Engineer: The target is a group 1 truncated hemoglobin from Pseudomonadota, possibly one domain of it: MMATTIFERAGGFSAVRKIVADFYDRLLDDVTLQKYFANIDMARLIDHQTQFVSSMMGGPGEVSNDSLRKAHERLNINKADFIKLAGILRDTLEDHGLPDEAVQHIYDAVMARETFIVSKK

The starting design is an 89-residue minibinder: SSRVNVRSLLRALELLFLIFGGFDAESLTRDLFEDESVEELEESIEEVKDYIREFKELVGDDPNELARRFIELLERMVEVLEELKREKQ

The predicted pose of the binder on its target:
Amino acid sequence: MMATTIFERAGGFSAVRKIVADFYDRLLDDVTLQKYFANIDMARLIDHQTQFVSSMMGGPGEVSNDSLRKAHERLNINKADFIKLAGILRDTLEDHGLPDEAVQHIYDAVMARETFIVSKK
Amino acid sequence: SSRVNVRSLLRALELLFLIFGGFDAESLTRDLFEDESVEELEESIEEVKDYIREFKELVGDDPNELARRFIELLERMVEVLEELKREKQ
């Protein structure tokens, strides 16, 4: 399997770090999404997630959605907020210069997960 | 000073798992929970276990691969929290 992760297409560790940091900055600035990150040490979370993502740069694609066909409604994230989060991710990737094809592929993969994991509130 | 808000963290980890495919359960858990007391760790362990139970009930007996991986990451968090608790006793 060819590795097609967002992070290989972004061009390495430095690019990944900028994308992850910018994505979180946008989430923390969003008045409806920031609640999901309240009372968390965001600096430590960002550090760990950037390291995790960077360590997976040659690994398998993690945005595959083939195994999510069952409809399950209960995660702690409502549908509208998940859609907005996915939109912010798309916008962040576009602003950092990823090709349209890659951005659309990632967005579709994230949105496919919405029907299986989004909670009701 | 407040203890780690486990429900908030798990909500954030659901989002991170959906977006990035995972997180480093061991290093993240050790770093975020290192200052919790034995009593706080006991509460945190029970909250994560409750969340796992609720998630397993939602996804049923034959969860898809992504749900299984998320459950495994959460179970690893519980293991690390138990290790931290033992280290403080």

What is the site like?

Analyst: Mostly helical, with greasy target residues such as F23, F37 and L85 alongside polar R44, H48 and R113. Every structure here, and every gain, loss or retention of binding, is computed rather than measured.

Engineer: Binder E14 contacts target L75 and N76, L16 target Y24 and L45, L58 target R74, and L66 target L68. If we make E14F, L16G, L58A and L66E, do we lose affinity?

Analyst: No, predicted affinity holds, so the starting design stays. The binder shifts and F14 meets target H72 and L75, perhaps offsetting the packing lost at the other three positions.

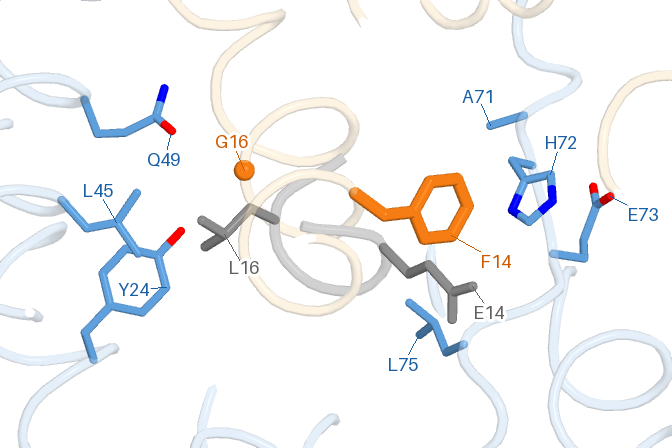
E14F and L16G near target Y24, L45 and L75, with old side chains gray, new ones orange and target residues blue. In every panel, a dashed line is a polar contact in that particular model; only those that persist from model to model count as bonds in the text.

Engineer: Binder I19 rests on target L85 and V110, G21 grazes target F52, and E34 pairs with target R44. With I19L, G21H and E34W, is binding tightened or loosened?

Analyst: Loosened, in the prediction, with no reliable placement. Tryptophan cannot keep the salt bridge, though any of the three could be responsible.

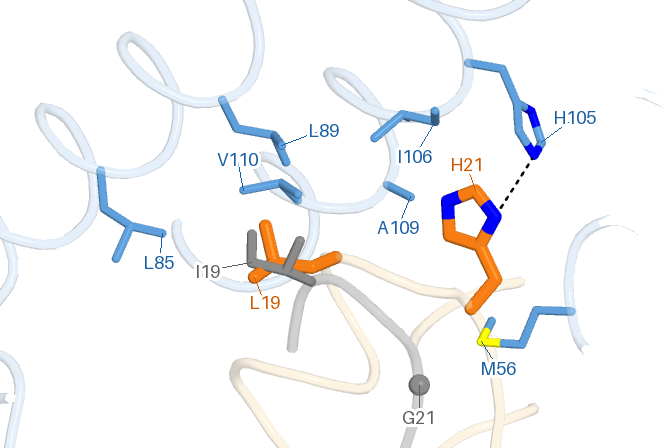
I19L and G21H near target L85 and V110.

Engineer: Binder L32, in helix 2, touches target R44. Does L32F leave binding unchanged?

Analyst: No, predicted binding goes up, making this the best design so far. F32 reaches target I40 and L45 as well as R44, so the larger ring probably fills a hydrophobic patch better.

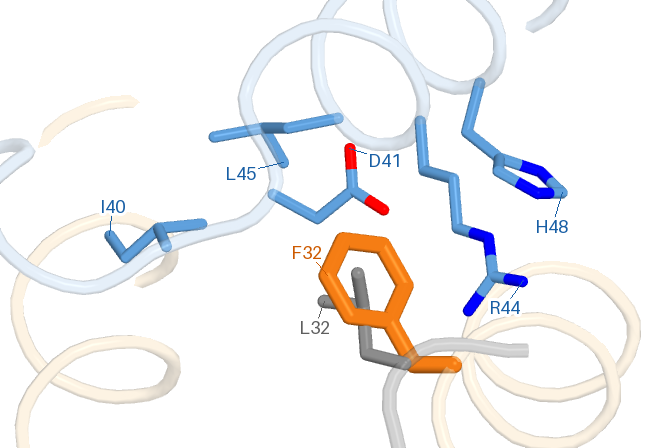
L32F beside target I40, R44 and L45.

Engineer: Binder F32 covers that patch, E14 skims target L75, D24 skims target F52, and L58 contacts target R74 and L75. Would E14Q, D24Y, F32L and L58A together outcompete the best design so far?

Analyst: No, that candidate is predicted to lose badly, with no dependable pose. Giving up the ring likely contributes, but the starting design docked without it.

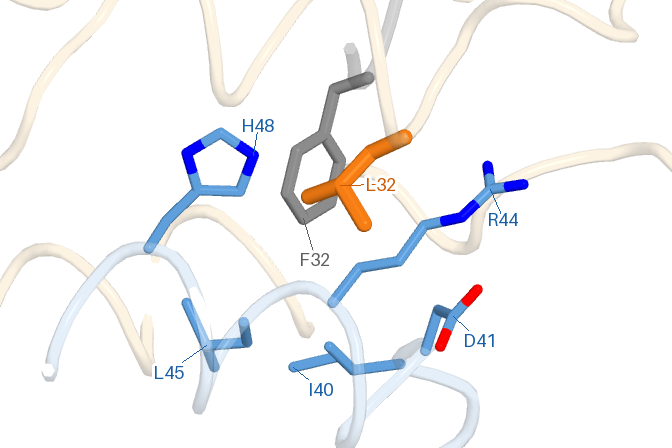
F32L beside target I40, R44 and L45.

Engineer: Binder E14 brushes target L75, F55 leans on it, L16 contacts target Y24, F37 and L45, and N64 grazes target S67. Do E14R, L16I, F55V and N64H cost affinity?

Analyst: Yes, predicted affinity falls. R14 and H64 hydrogen-bond to the target's backbone and I16 adds target Q49, but V55 loses touch. Reduced packing there may outweigh the gains.

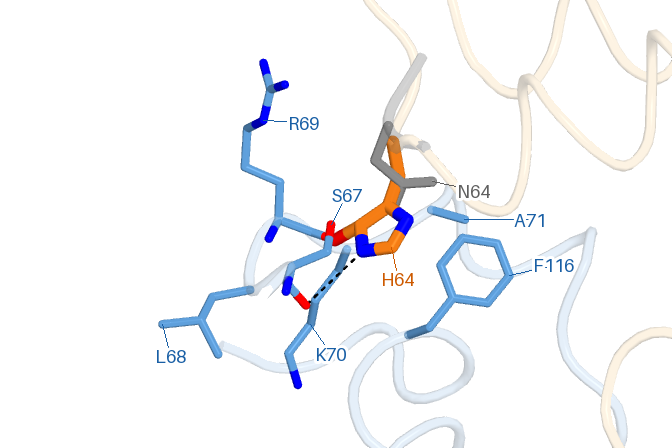
N64H near target S67, K70 and A71, with the old binder laid onto the new pose.

Engineer: Binder L13 grazes target L45, L18 contacts target R113 and I117, F20 target F23, Y24 and V53, and F55 target L75. Do L13G, L18V, F20G and F55T tighten or loosen binding?

Analyst: They loosen it greatly in the model, leaving placement uncertain. All four shrink hydrophobic side chains, probably stripping away burial.

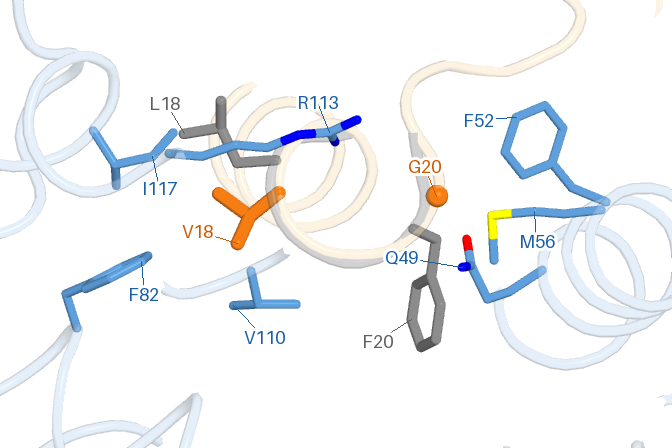
L18V and F20G near target F52, R113 and I117.

Engineer: Binder S27 hydrogen-bonds to target H48, L58 contacts target R74 and L75, and R69 skims target V63. Is binding unchanged by S27L, L58E and R69D?

Analyst: No, predicted binding drops sharply, without a trustworthy pose. Leucine cannot make serine's hydrogen bond, which is one possible cause.

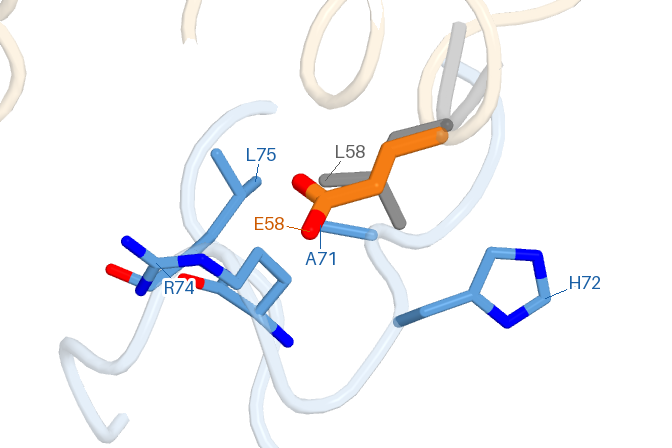
L58E near target R74 and L75, with the variant laid onto the earlier design's pose.

Engineer: Binder S27 and D31 both hydrogen-bond to target H48, D31 also pairs with target R44, and E65 grazes target D66. Would a candidate with S27G, D31T and E65Y win out?

Analyst: No, it is expected to lose heavily and finds no convincing fit. Removing a hydroxyl and a charge plausibly dismantles that polar network.

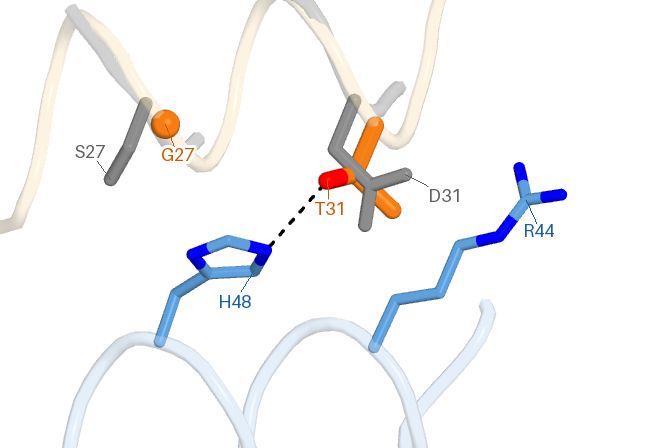
D31T and S27G beside target R44 and H48.

Engineer: Binder L16 contacts target Y24, F37 and L45, G21 has no lasting partner, D24 skims target F52, and L58 contacts target R74 and L75. If we make L16G, G21N, D24K and L58E, do we lose affinity?

Analyst: No, the predicted gain is large, and all four carry forward. N21 hydrogen-bonds to target R113 and the backbone of G59, perhaps anchoring the binder's loop. G16 and K24 make only glancing contact, E58 keeps target R74, and binder F23 now reaches target L45. No mutation can take sole credit.

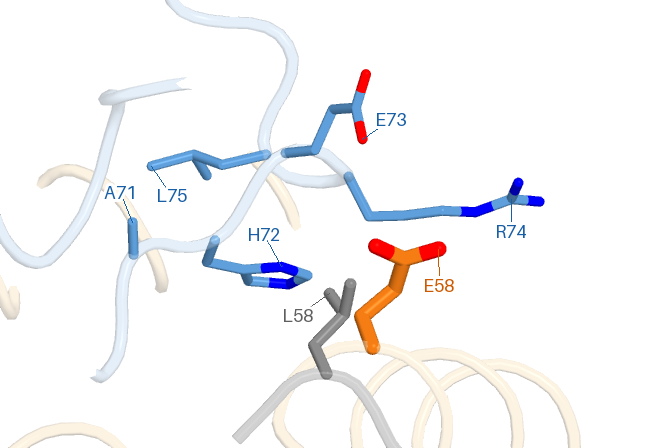
L58E near target R74 and L75.

Engineer: Binder N21 makes those bonds, E14 touches target L75, and G22's backbone bonds to target Q49. With E14G, N21G and G22A, is binding tighter or looser?

Analyst: Much looser, by prediction, with no settled pose. The asparagine's bonds go, and alanine may restrict a turn that needs glycine.

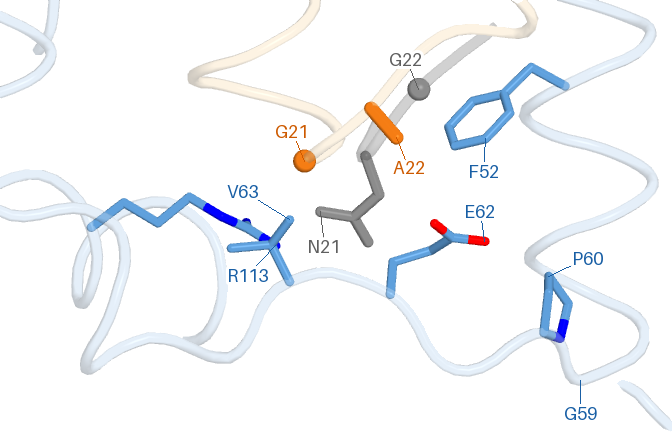
N21G and G22A near target G59 and R113.

Engineer: Binder G22 bonds to target Q49, E58 touches target R74, and D62 has no regular contact. Do G22P, E58A and D62N leave binding unchanged?

Analyst: No, computed binding falls steeply and docking is unreliable. Proline lacks a backbone amide hydrogen and stiffens the loop, again casting suspicion on position 22.

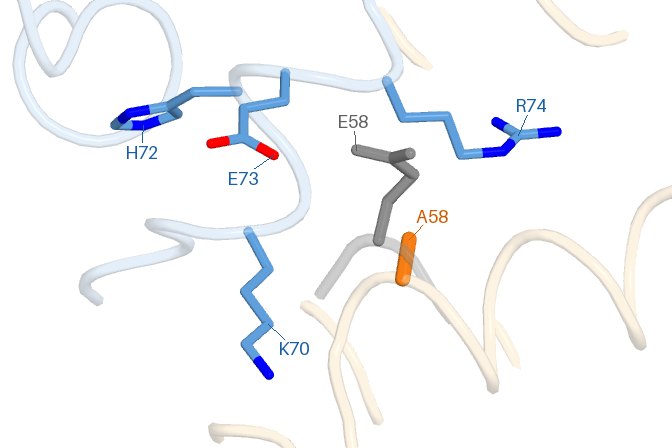
E58A near target R74.

Engineer: Binder G16 grazes target Y24 and Q49, N21 bonds to target G59 and R113, and P63 has no steady partner. Would G16L, N21G and P63I beat the best design so far?

Analyst: No, they are predicted to fall far behind. L16 regains its packing and I63 stays clear of the target, but G21 loses both hydrogen bonds. That suggests the loop's anchoring matters more than bulk at 16.

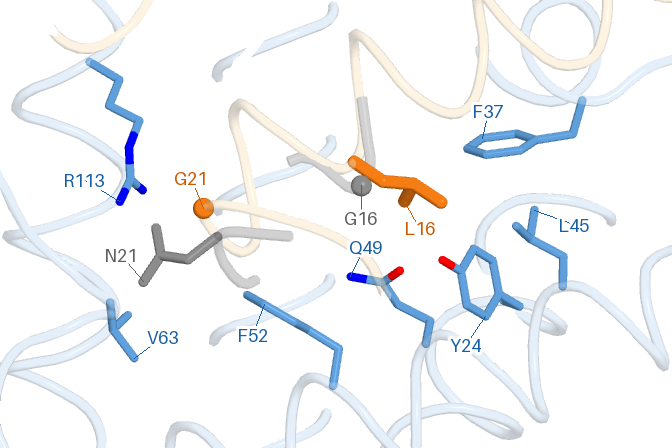
G16L and N21G near target Y24, L45 and R113.

Engineer: Binder L9 lightly touches target I40, G16 target Y24 and Q49, and K24 target F52 and S55. Do we lose affinity with L9F, G16I and K24P?

Analyst: Yes, a great deal in the model, with no credible placement. Such slight contacts don't explain it, though proline might distort the loop.

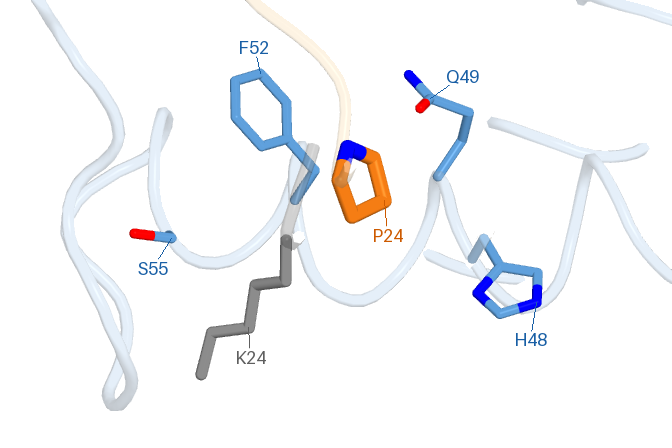
K24P near target F52 and S55.

Engineer: Binder L28, in helix 2, lies against target H48. Does L28Q tighten or loosen binding?

Analyst: Predicted binding loosens sharply, and the pose becomes doubtful. This lone mutation suggests that the histidine ring needs a nonpolar neighbor here.

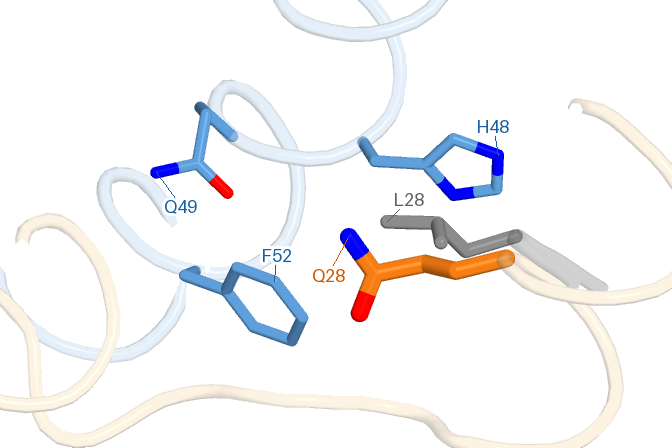
L28Q beside target H48 and F52.

Engineer: Binder N5 touches target N39, while A67 and L73, in helix 4, have no consistent target contact. Is binding the same with N5D, A67M and L73F?

Analyst: No, predicted binding rises, giving a new best design so far. D5 hydrogen-bonds to target N39 and the longer M67 reaches target A71, while F73 stays off the target. Either new contact may help, although binder S8 loses a hydrogen bond.

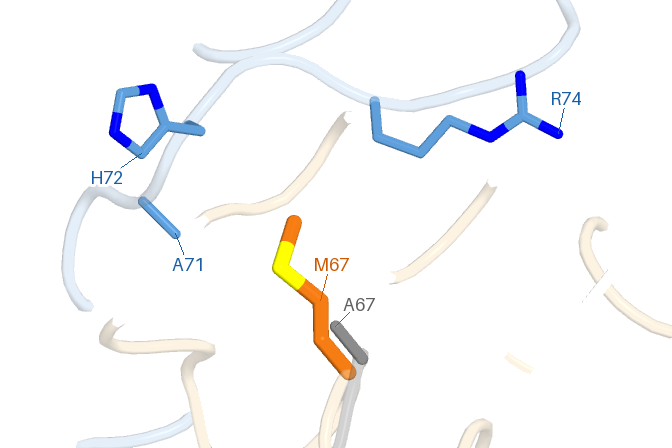
A67M near target A71.

Engineer: Binder R11 contacts target N76, L15 target Y36, F37 and I77, I19 target F23 and L85, and D62 now pairs with target R69. Would R11T, L15Q, I19T and D62F compete better?

Analyst: No, far worse in the prediction, with no firm pose. Polar side chains likely suit that greasy surface poorly, and the salt bridge goes too.

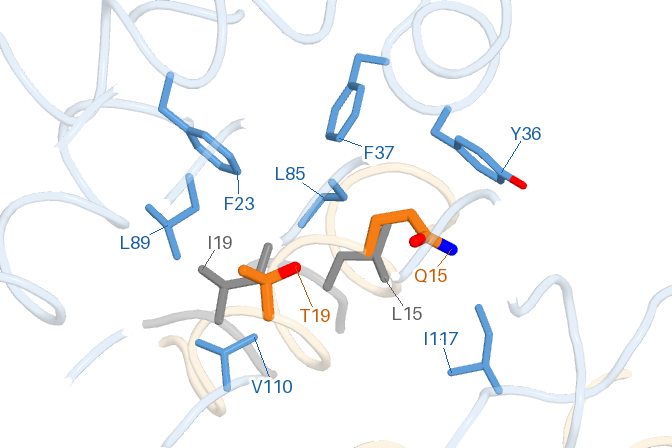
I19T and L15Q near target F23, F37 and L85.

Engineer: Binder F20 nestles among target F23, Y24, Q49, V53, P60 and L89. Does F20A cost affinity?

Analyst: Yes, predicted affinity plunges and placement is unresolved. Alanine presumably leaves the ring's pocket empty.

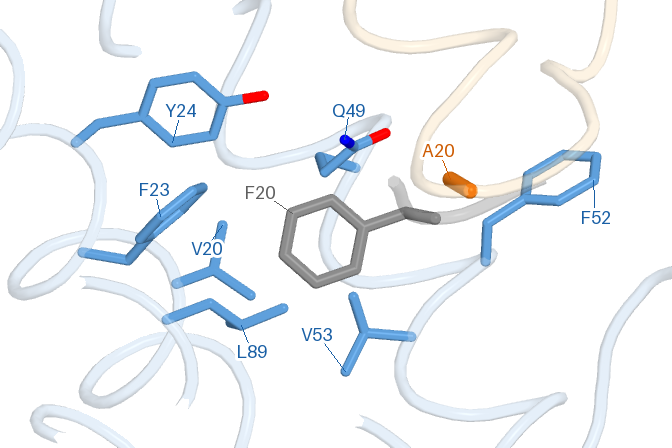
F20A near target F23, Y24 and V53.

Engineer: Binder L18 contacts target L75, F82 and R113, I19 target F23 and L85, K24 grazes target F52, and P63's backbone bonds to target R69. With L18W, I19W, K24L and P63D, is binding tightened or loosened?

Analyst: Greatly loosened, the model suggests, with no reliable fit. Adjacent tryptophans may overfill the space, though neither is tried alone.

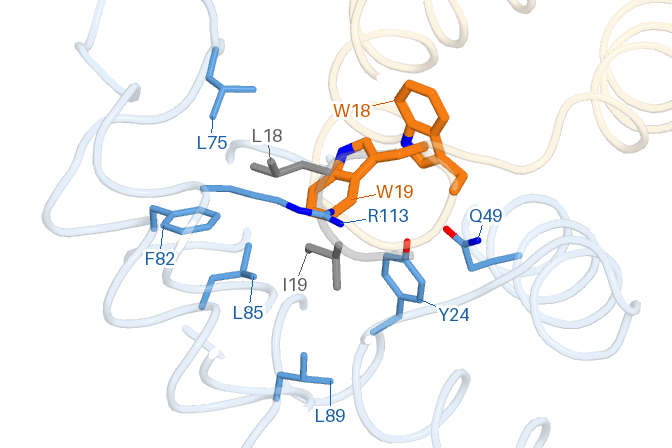
I19W and L18W near target F82, L85 and R113, with the variant laid onto the earlier design's pose.

Engineer: Which design is best overall?

Analyst: The one carrying N5D, L16G, G21N, D24K, L32F, L58E, A67M and L73F. It is predicted to bind far better than the start, with a confidently modelled interface: SSRVDVRSLLRALELGFLIFNGFKAESLTRDFFEDESVEELEESIEEVKDYIREFKEEVGDDPNELMRRFIEFLERMVEVLEELKREKQ

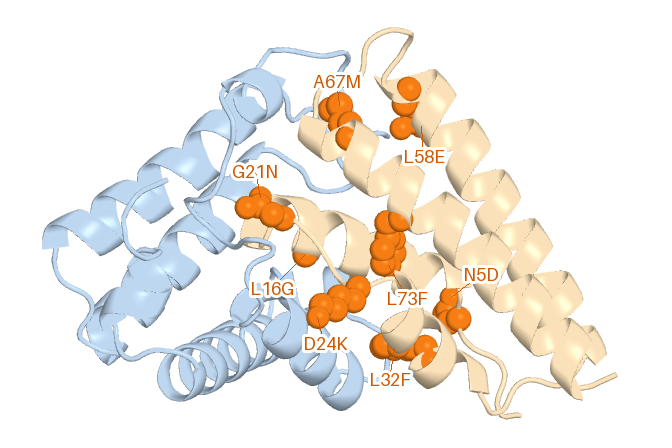
The final complex, with the target pale blue, the binder pale orange and side chains changed from the start as orange spheres.

Engineer: What does this target want from a binder?

Analyst: The clearest predictions, from single mutations, favor phenylalanine at binder 20 in the pocket by target F23 and V53, phenylalanine at 32 against target R44 and L45, and leucine at 28 on target H48.

Less certainly, since these changed in groups, they favor medium-sized hydrophobic side chains at binder 15, 18 and 19, asparagine at 21 for target G59 and R113, and glycine at 22. Acids at binder 31 and 34 pair with target R44, and one at 62 with target R69.

The predictions argue against shrinking the hydrophobic anchors or making them polar, and probably against tryptophans at binder 18 and 19 or prolines at 22 and 24.